Q: The target is the molybdate-binding domain of ModE.

Its sequence is: MKLSARNVLKGKVKRIVHGSVNSEIVVELPGGVEITSIITKNSAENMGLKEGSEVYAVIKSTSVILASD

The starting minibinder is: SDPDEEEVELTIEGVSEKQAKALLKKFPDLFTVEKDKNGNWSATFHMPEDLDIVLIWIDDDKNLWILFIEEGKAYKIPN

Co-folded model of the target and the binder:
């Protein structure tokens, strides 16, 4: 399975923190930018993600400019 | 559709026919799929104007995952 993209950033899962109800996923992108997502614990446990997993962040270009401030 | 605000897209090659059909069923406004001359499927995610960030990955079992960060929900597209 091969990925081909424009305005897509390759990141790694830096941390997954399981809470009592929700789990927090922190993804580190190039330049040290972090994206945090909060999902239900059950979804996090079944996603096949772990620290170090590769993910692709599809980001609208205007949002990238705002996020890098 | 102006190239200057050009669509953010991600093409995933080598998806299964099952995955291609599931993507069209679940996300008809977000994915297009193509079948090449050799019968190999690909899927293209098109970032809509109302979303800012989507995470996409493939797990060890070759399932495709889409996490809509604003919704806080991950969707599994089984291989």
């Amino acid at each position: 399975m091969k990925l081909s993209a424009r305005n897509v950033l390759k990141g790694k899962v830096k941390r997954i923190v399981h809470g009592s109800v929700n789990s927090e996923i922190v993804v580190e992108l190039p330049g040290g930018v972090e994206i945090t997502s909060i999902i239900t614990k059950n979804s996090a446990e079944n996603m096949g993600l772990k620290e170090g997993s590769e993910v692709y962040a599809v980001i609208k270009s205007t949002s990238v400019i705002l996020a890098s401030d | 559709s102006d190239p200057d605000e050009e669509e953010v897209e991600l093409t995933i090659e080598g998806v299964s026919e099952k995955q291609a059909k599931a993507l069209l069923k679940k996300f008809p406004d977000l994915f297009t799929v193509e079948k090449d001359k050799n019968g190999n499927w690909s899927a293209t995610f098109h970032m809509p104007e109302d979303l800012d960030i989507v995470l996409i990955w493939i797990d060890d079992d070759k399932n495709l995952w889409i996490l809509f960060i604003e919704e806080g929900k991950a969707y599994k597209i089984p291989n």

A: Every structure and binding outcome discussed here is a computational prediction, not a measurement.

Q: Will D52N with I53Q let the binder engage the target more strongly?

A: No, less strongly, by prediction. Binder position 52 loses its salt bridge to the target's Lys60 and its hydrogen bond to Ser63. The binder's Ile53 lies against the target's Ile35 and Ile59, whereas glutamine keeps only Ile59. A polar amide may suit that greasy patch poorly, but either mutation could be responsible. The starting design stays.

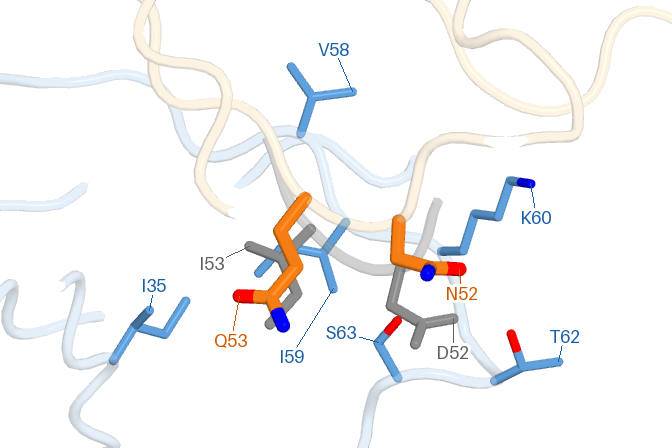
D52N and I53Q near the target's Ile35, Ile59, Lys60 and Ser63, with old side chains gray, new ones orange and target residues blue. These views use one predicted model apiece and draw its polar contacts as dashes; the description keeps to bonds found in a majority of the models.

Q: Do V15I and A74E leave binding intact?

A: No, they impair predicted binding and are dropped. The binder's Val15 rests on the target's Met1, while isoleucine finds no lasting contact. The binder's new Glu74 hydrogen-bonds to the target's Ser43 and touches its Met47, so added contacts alone do not guarantee a better variant.

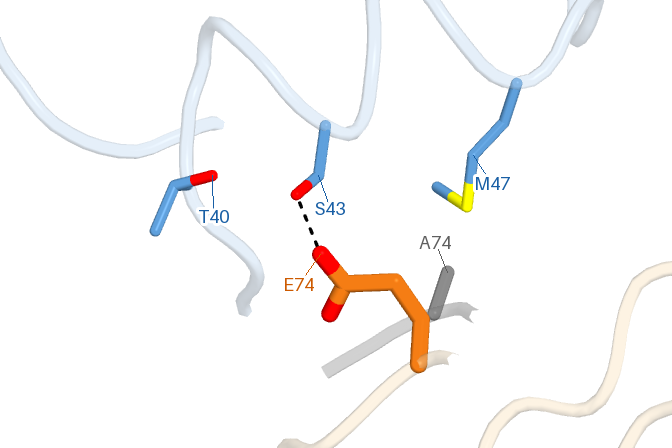
A74E beside the target's Thr40, Ser43 and Met47.

Q: Is D59Y expected to increase the binder's affinity for the target?

A: No; a decrease is expected. The binder's Asp59 only grazes the target's Met47 and Gly48. With tyrosine there, the complex cannot be modelled reliably, so the contacts do not explain the loss.

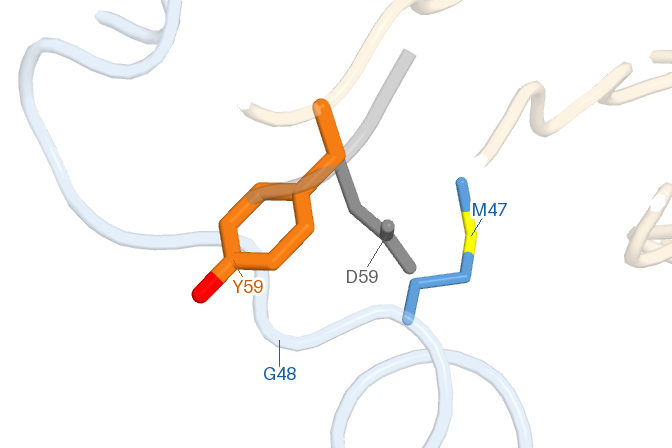
D59Y by the target's Met47 and Gly48.

Q: Will D50P give the binder a firmer hold?

A: No, the predicted hold is weaker. Neither side chain at binder position 50 stays in touch with the target. Elsewhere, the binder's Met47 shifts from the target's Ile59 to Lys60, and the binder's Ile69 leaves the target's Ser37. Proline restricts the backbone and may act indirectly by reshaping the loop.

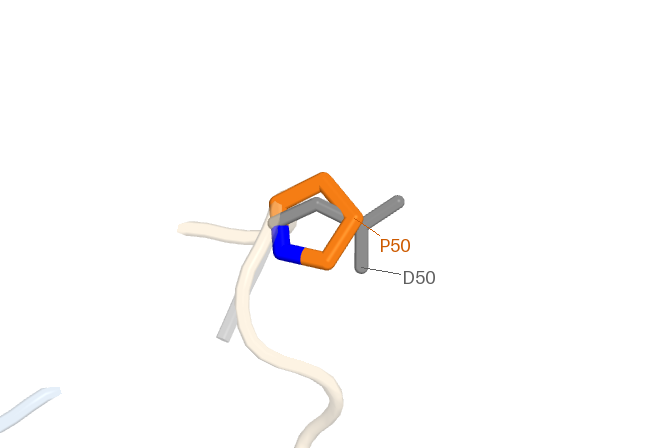
D50P, with no target residue near enough to draw.

Q: Does binding survive E49G with I58V?

A: Yes, it is predicted to be essentially untouched. Binder position 49 hydrogen-bonds to the target's Lys60 through its backbone, which glycine can also do, and valine at binder position 58 still reaches the target's Met1. With no clear gain, the starting design remains the best so far.

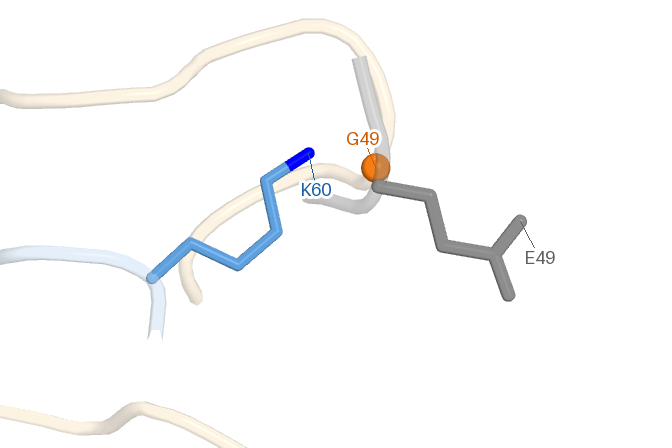
E49G next to the target's Lys60.

Q: Is W65V expected to raise affinity?

A: No; a large decrease is expected. The binder's Trp65, on its fifth strand, lies against the target's Asn46 and Met47 and hydrogen-bonds to the latter's backbone. The variant has no dependable bound structure, but valine lacks both the broad ring and its NH donor, a plausible cause.

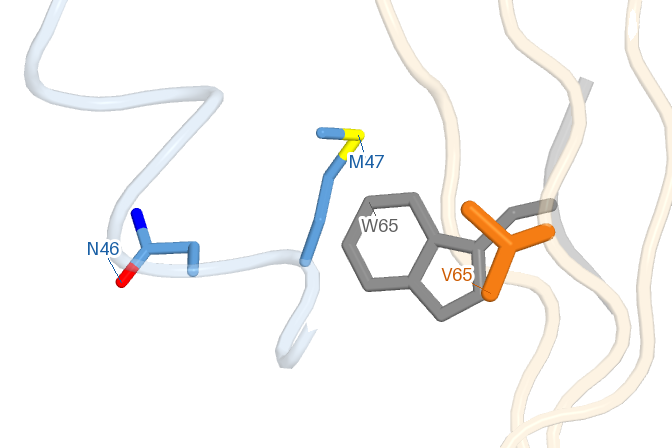
W65V beside the target's Asn46 and Met47.

Q: Will L10Y, M47V and D52E together strengthen the interaction?

A: No, it is predicted to be far weaker, and the binder's placement becomes uncertain. The binder's Leu10 normally nestles among the target's Leu3, Ala5, Val8 and Val58, where tyrosine may be too large and polar. The other mutations alter residues that meet the target around Val58 to Lys60, so the blame cannot be assigned.

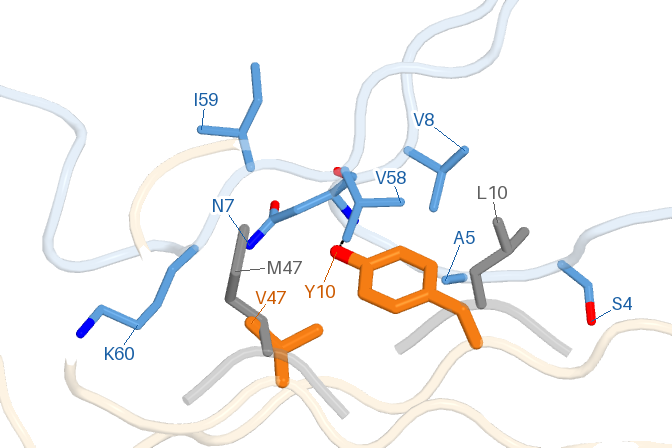
L10Y and M47V among the target's Ala5, Val8, Val58 and Ile59.

Q: Do D52A and I58V preserve binding?

A: Yes, computed binding is about the same, and neither is carried forward. The binder's Ala52 keeps the backbone hydrogen bond with the target's Lys60 but gives up the salt bridge and the bond to Ser63. The binder's Val58 again touches the target's Met1. The aspartate side chain therefore looks dispensable.

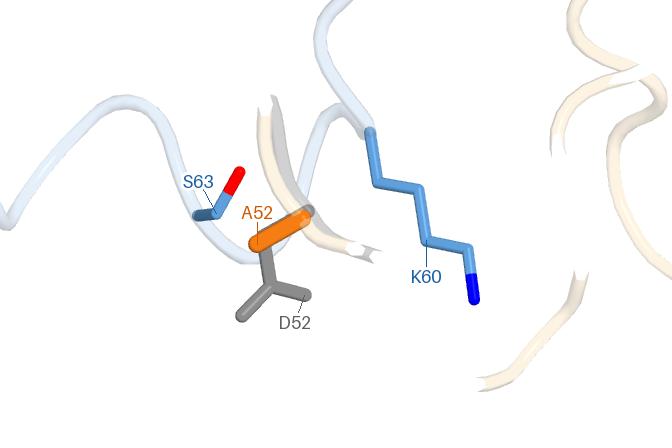
D52A near the target's Lys60 and Ser63.

Q: Should L67W with I69G increase affinity?

A: No; a steep drop is expected. The binder's Leu67 rests on the target's Ile39, and the binder's Ile69 on the target's Ser37. Tryptophan may crowd the first site while glycine empties the second, though there is no trustworthy model of this complex to confirm it.

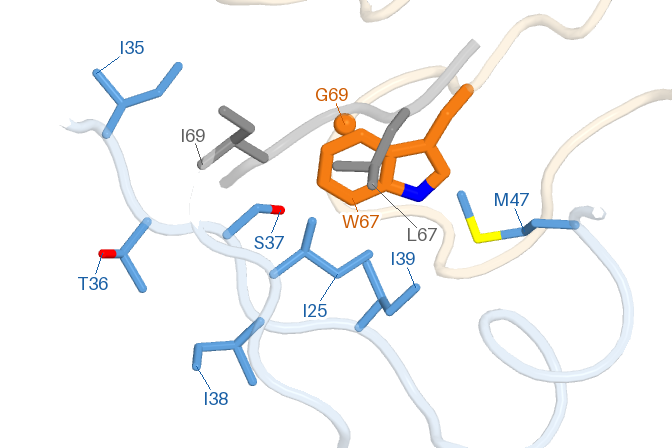
L67W and I69G near the target's Ser37 and Ile39.

Q: Will V8E and M47Y let the binder engage the target more strongly?

A: Yes, more strongly in the prediction, making this the best design so far. The binder's Val8 and Met47, both in loops, previously touched the target's Val58 and Ile59. Now Glu8 and Tyr47 both lie against the target's Lys60, and the glutamate hydrogen-bonds to the backbone and side chain of the target's Ser61. These residues may suit that polar target loop better, though their contributions cannot be separated. Meanwhile, the binder's Asp52 loses its salt bridge.

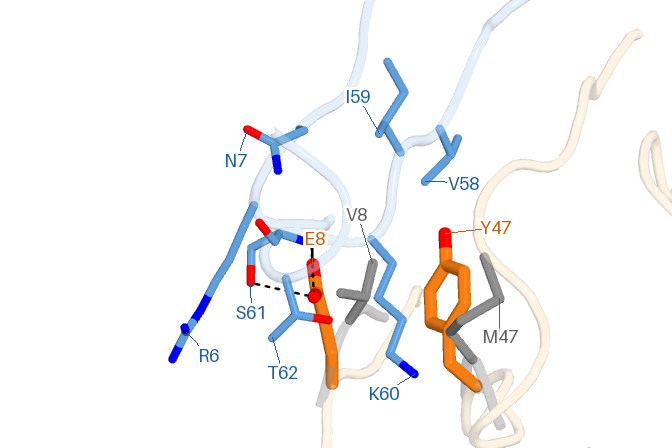
V8E and M47Y near the target's Val58, Ile59, Lys60 and Ser61, with the old binder laid onto the new pose.

Q: On that new background, does D52A alone leave binding intact?

A: Yes, and it improves predicted binding, so it is kept. Alanine retains the backbone hydrogen bond with the target's Lys60 and loses contact with its Ser63. With the salt bridge already gone, aspartate may cost more to strip of water than it returns. That could explain why the earlier variant containing D52A showed no gain.

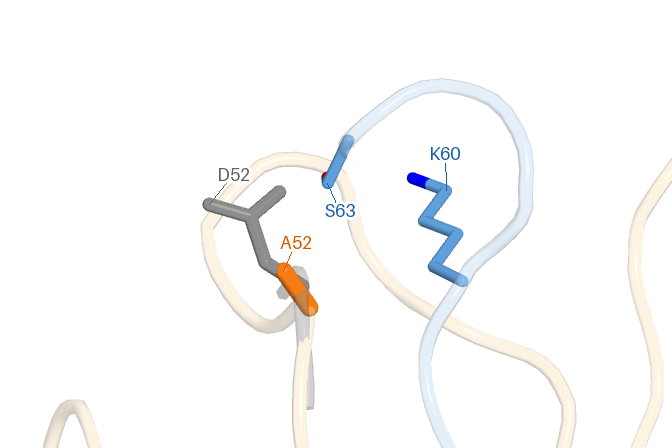
D52A beside the target's Lys60 and Ser63.

Q: Are E13K, D59T and L67A expected to increase affinity?

A: No; no real change is expected, and they are set aside. Lysine at binder position 13 keeps the backbone pairing with the target's Lys2 but loses glutamate's hydrogen bond to Ser4. The binder's Thr59 settles against the target's Gly48, while the binder's Ala67 hardly reaches the target's Ile39. Gains and losses may cancel.

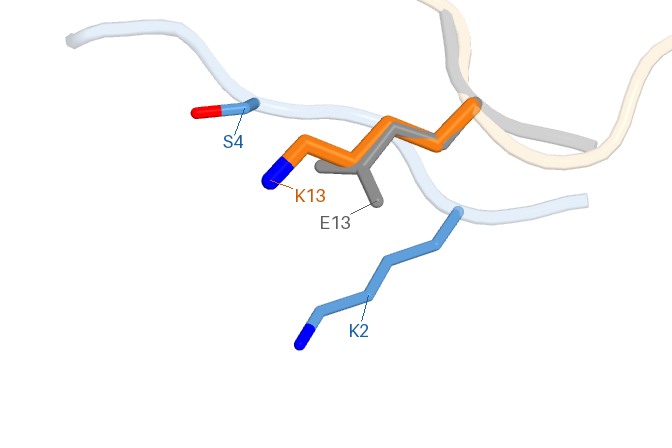
E13K by the target's Lys2 and Ser4.

Q: Will E6L, L55M and I56V tighten the binder's grip?

A: No, the modelled grip loosens. Binder position 6 has no stable contact either way. The binder's Met55 reaches beyond the target's Ala57 to Val27 and Val55, but shortening the binder's Ile56 loses the target's Met1. Lost packing or methionine's flexibility might outweigh the extra reach.

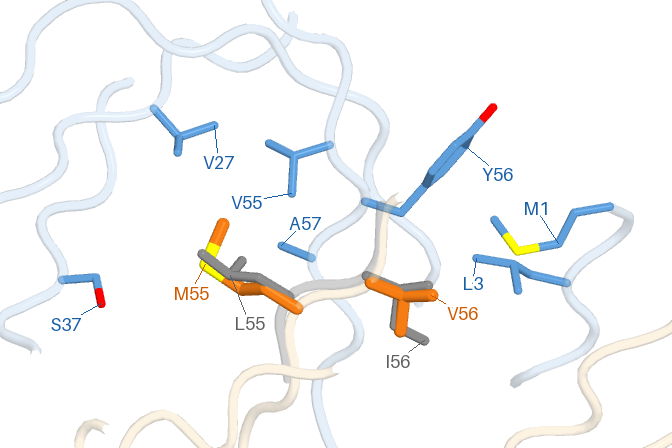
I56V and L55M among the target's Met1, Leu3, Val27, Val55 and Ala57.

Q: Does binding withstand I58A with D59A?

A: No, it is predicted to suffer severely. The binder's Ala58 no longer reaches the target's Met1, and position 59 loses its faint contact. The binder's Ile56 also leaves the target's Met1 and Leu3, and the binder's Trp57 loses its hydrogen bond to the target's Met47 backbone. Since valine is tolerated at binder position 58, alanine may be too small to support this cluster, although D59A could contribute.

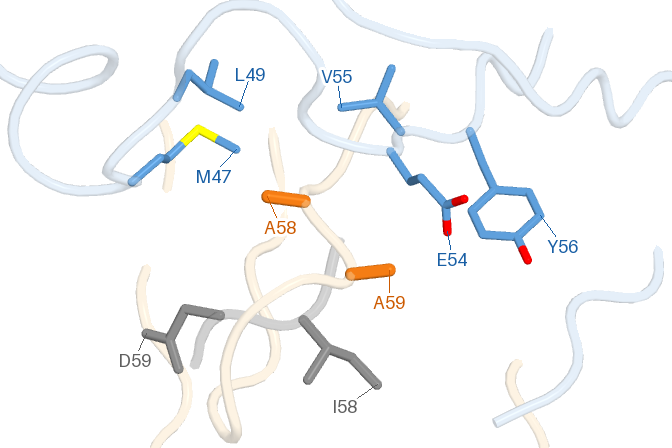
I58A and D59A near the target's Met47, Leu49 and Tyr56, with the old binder laid onto the new pose.

Q: Is I53W expected to improve affinity?

A: No; a decrease is expected. Tryptophan, on the binder's fourth strand, keeps contact with the target's Ile59 and adds Ile35, but the binder's Ile69 comes away from the target's Ser37. The bulky ring may disturb neighboring packing.

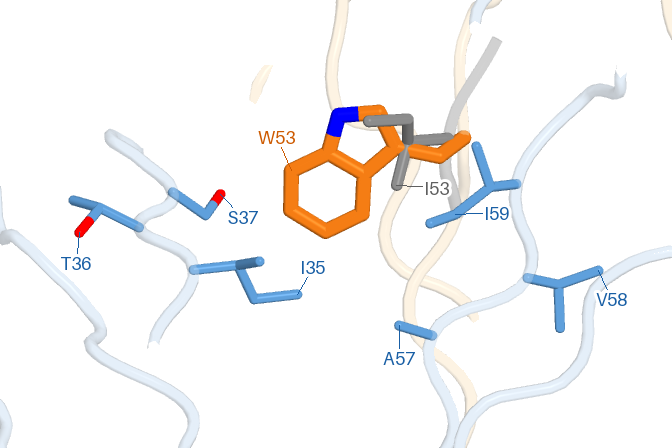
I53W near the target's Ile35, Ser37 and Ile59.

Q: Will E8I, L55A and W57F make the binder engage more strongly?

A: No, far less strongly by prediction, with no reliable bound arrangement. Isoleucine cannot make glutamate's hydrogen bonds to the target's Ser61, alanine offers less surface to its Ala57, and phenylalanine cannot donate a hydrogen bond to its Met47 backbone. Any of these could matter.

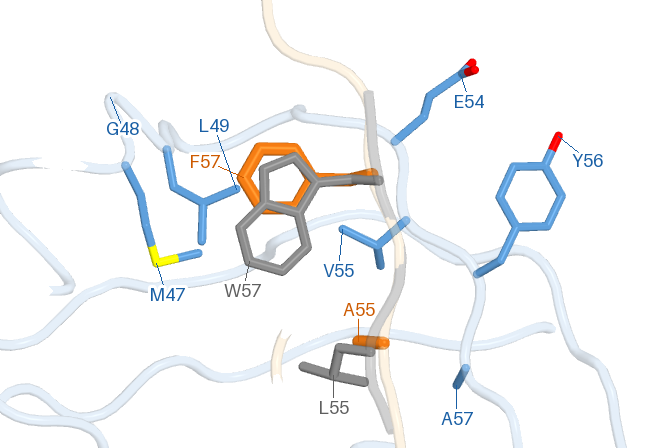
W57F and L55A beside the target's Met47, Leu49, Val55 and Ala57.

Q: Do E13F, L51I and I58V leave binding intact?

A: Yes, and predicted binding improves, so all three are kept. The binder's Phe13 preserves the backbone pairing with the target's Lys2 and trades a hydrogen bond to Ser4 for packing across Lys2, Leu3 and Ser4. Binder position 51 still only brushes the target's Lys60, and position 58 still meets the target's Met1. The ring is a plausible source of the gain, but no variant isolates it.

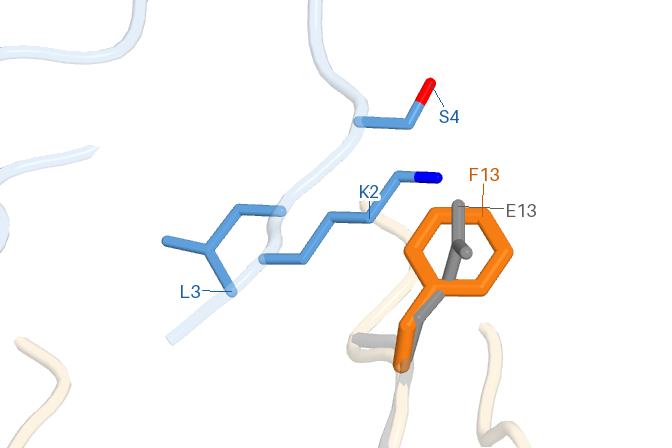
E13F alongside the target's Lys2, Leu3 and Ser4.

Q: Which design is best overall?

A: The one carrying V8E, E13F, M47Y, L51I, D52A and I58V. It is predicted to bind far better than the start, with a confidently modelled interface.

Its sequence is: SDPDEEEEELTIFGVSEKQAKALLKKFPDLFTVEKDKNGNWSATFHYPEDIAIVLIWVDDDKNLWILFIEEGKAYKIPN

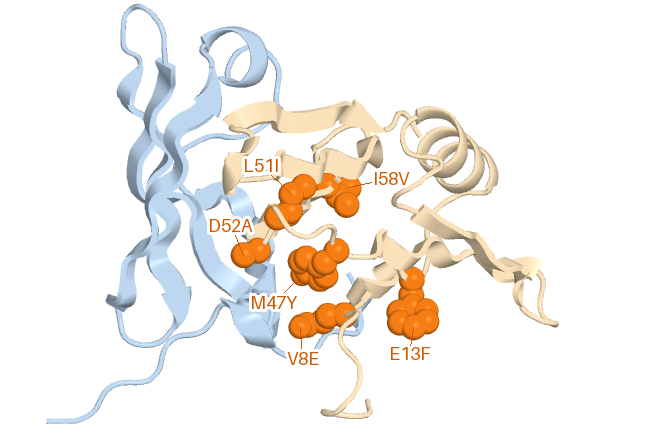
The final complex, with the target pale blue, the binder pale orange and side chains that differ from the start as orange spheres.

Q: What does this target want from a binder?

A: The predictions favor backbone pairing along two stretches: binder positions 11 and 13 with the target's Ser4 and Lys2, and binder positions 52, 54 and 56 with the target's Lys60, Val58 and Tyr56. Around these, they favor medium-sized hydrophobic side chains, such as the binder's Leu10, Ile53, Leu55 and Ile56, with valine or isoleucine at 58. The binder's Trp57 and Trp65 each supply both packing and a hydrogen bond to the target's Met47 backbone.

Near the target's Lys60 and Ser61, the favored binder has Glu8 and Tyr47 together, plus a small, neutral Ala52. Its Phe13 is favored in the company of Ile51 and Val58.

The predictions argue against valine at binder position 65, tryptophan at 53, proline at 50 and tyrosine at 59, and against trimming both 58 and 59 to alanine.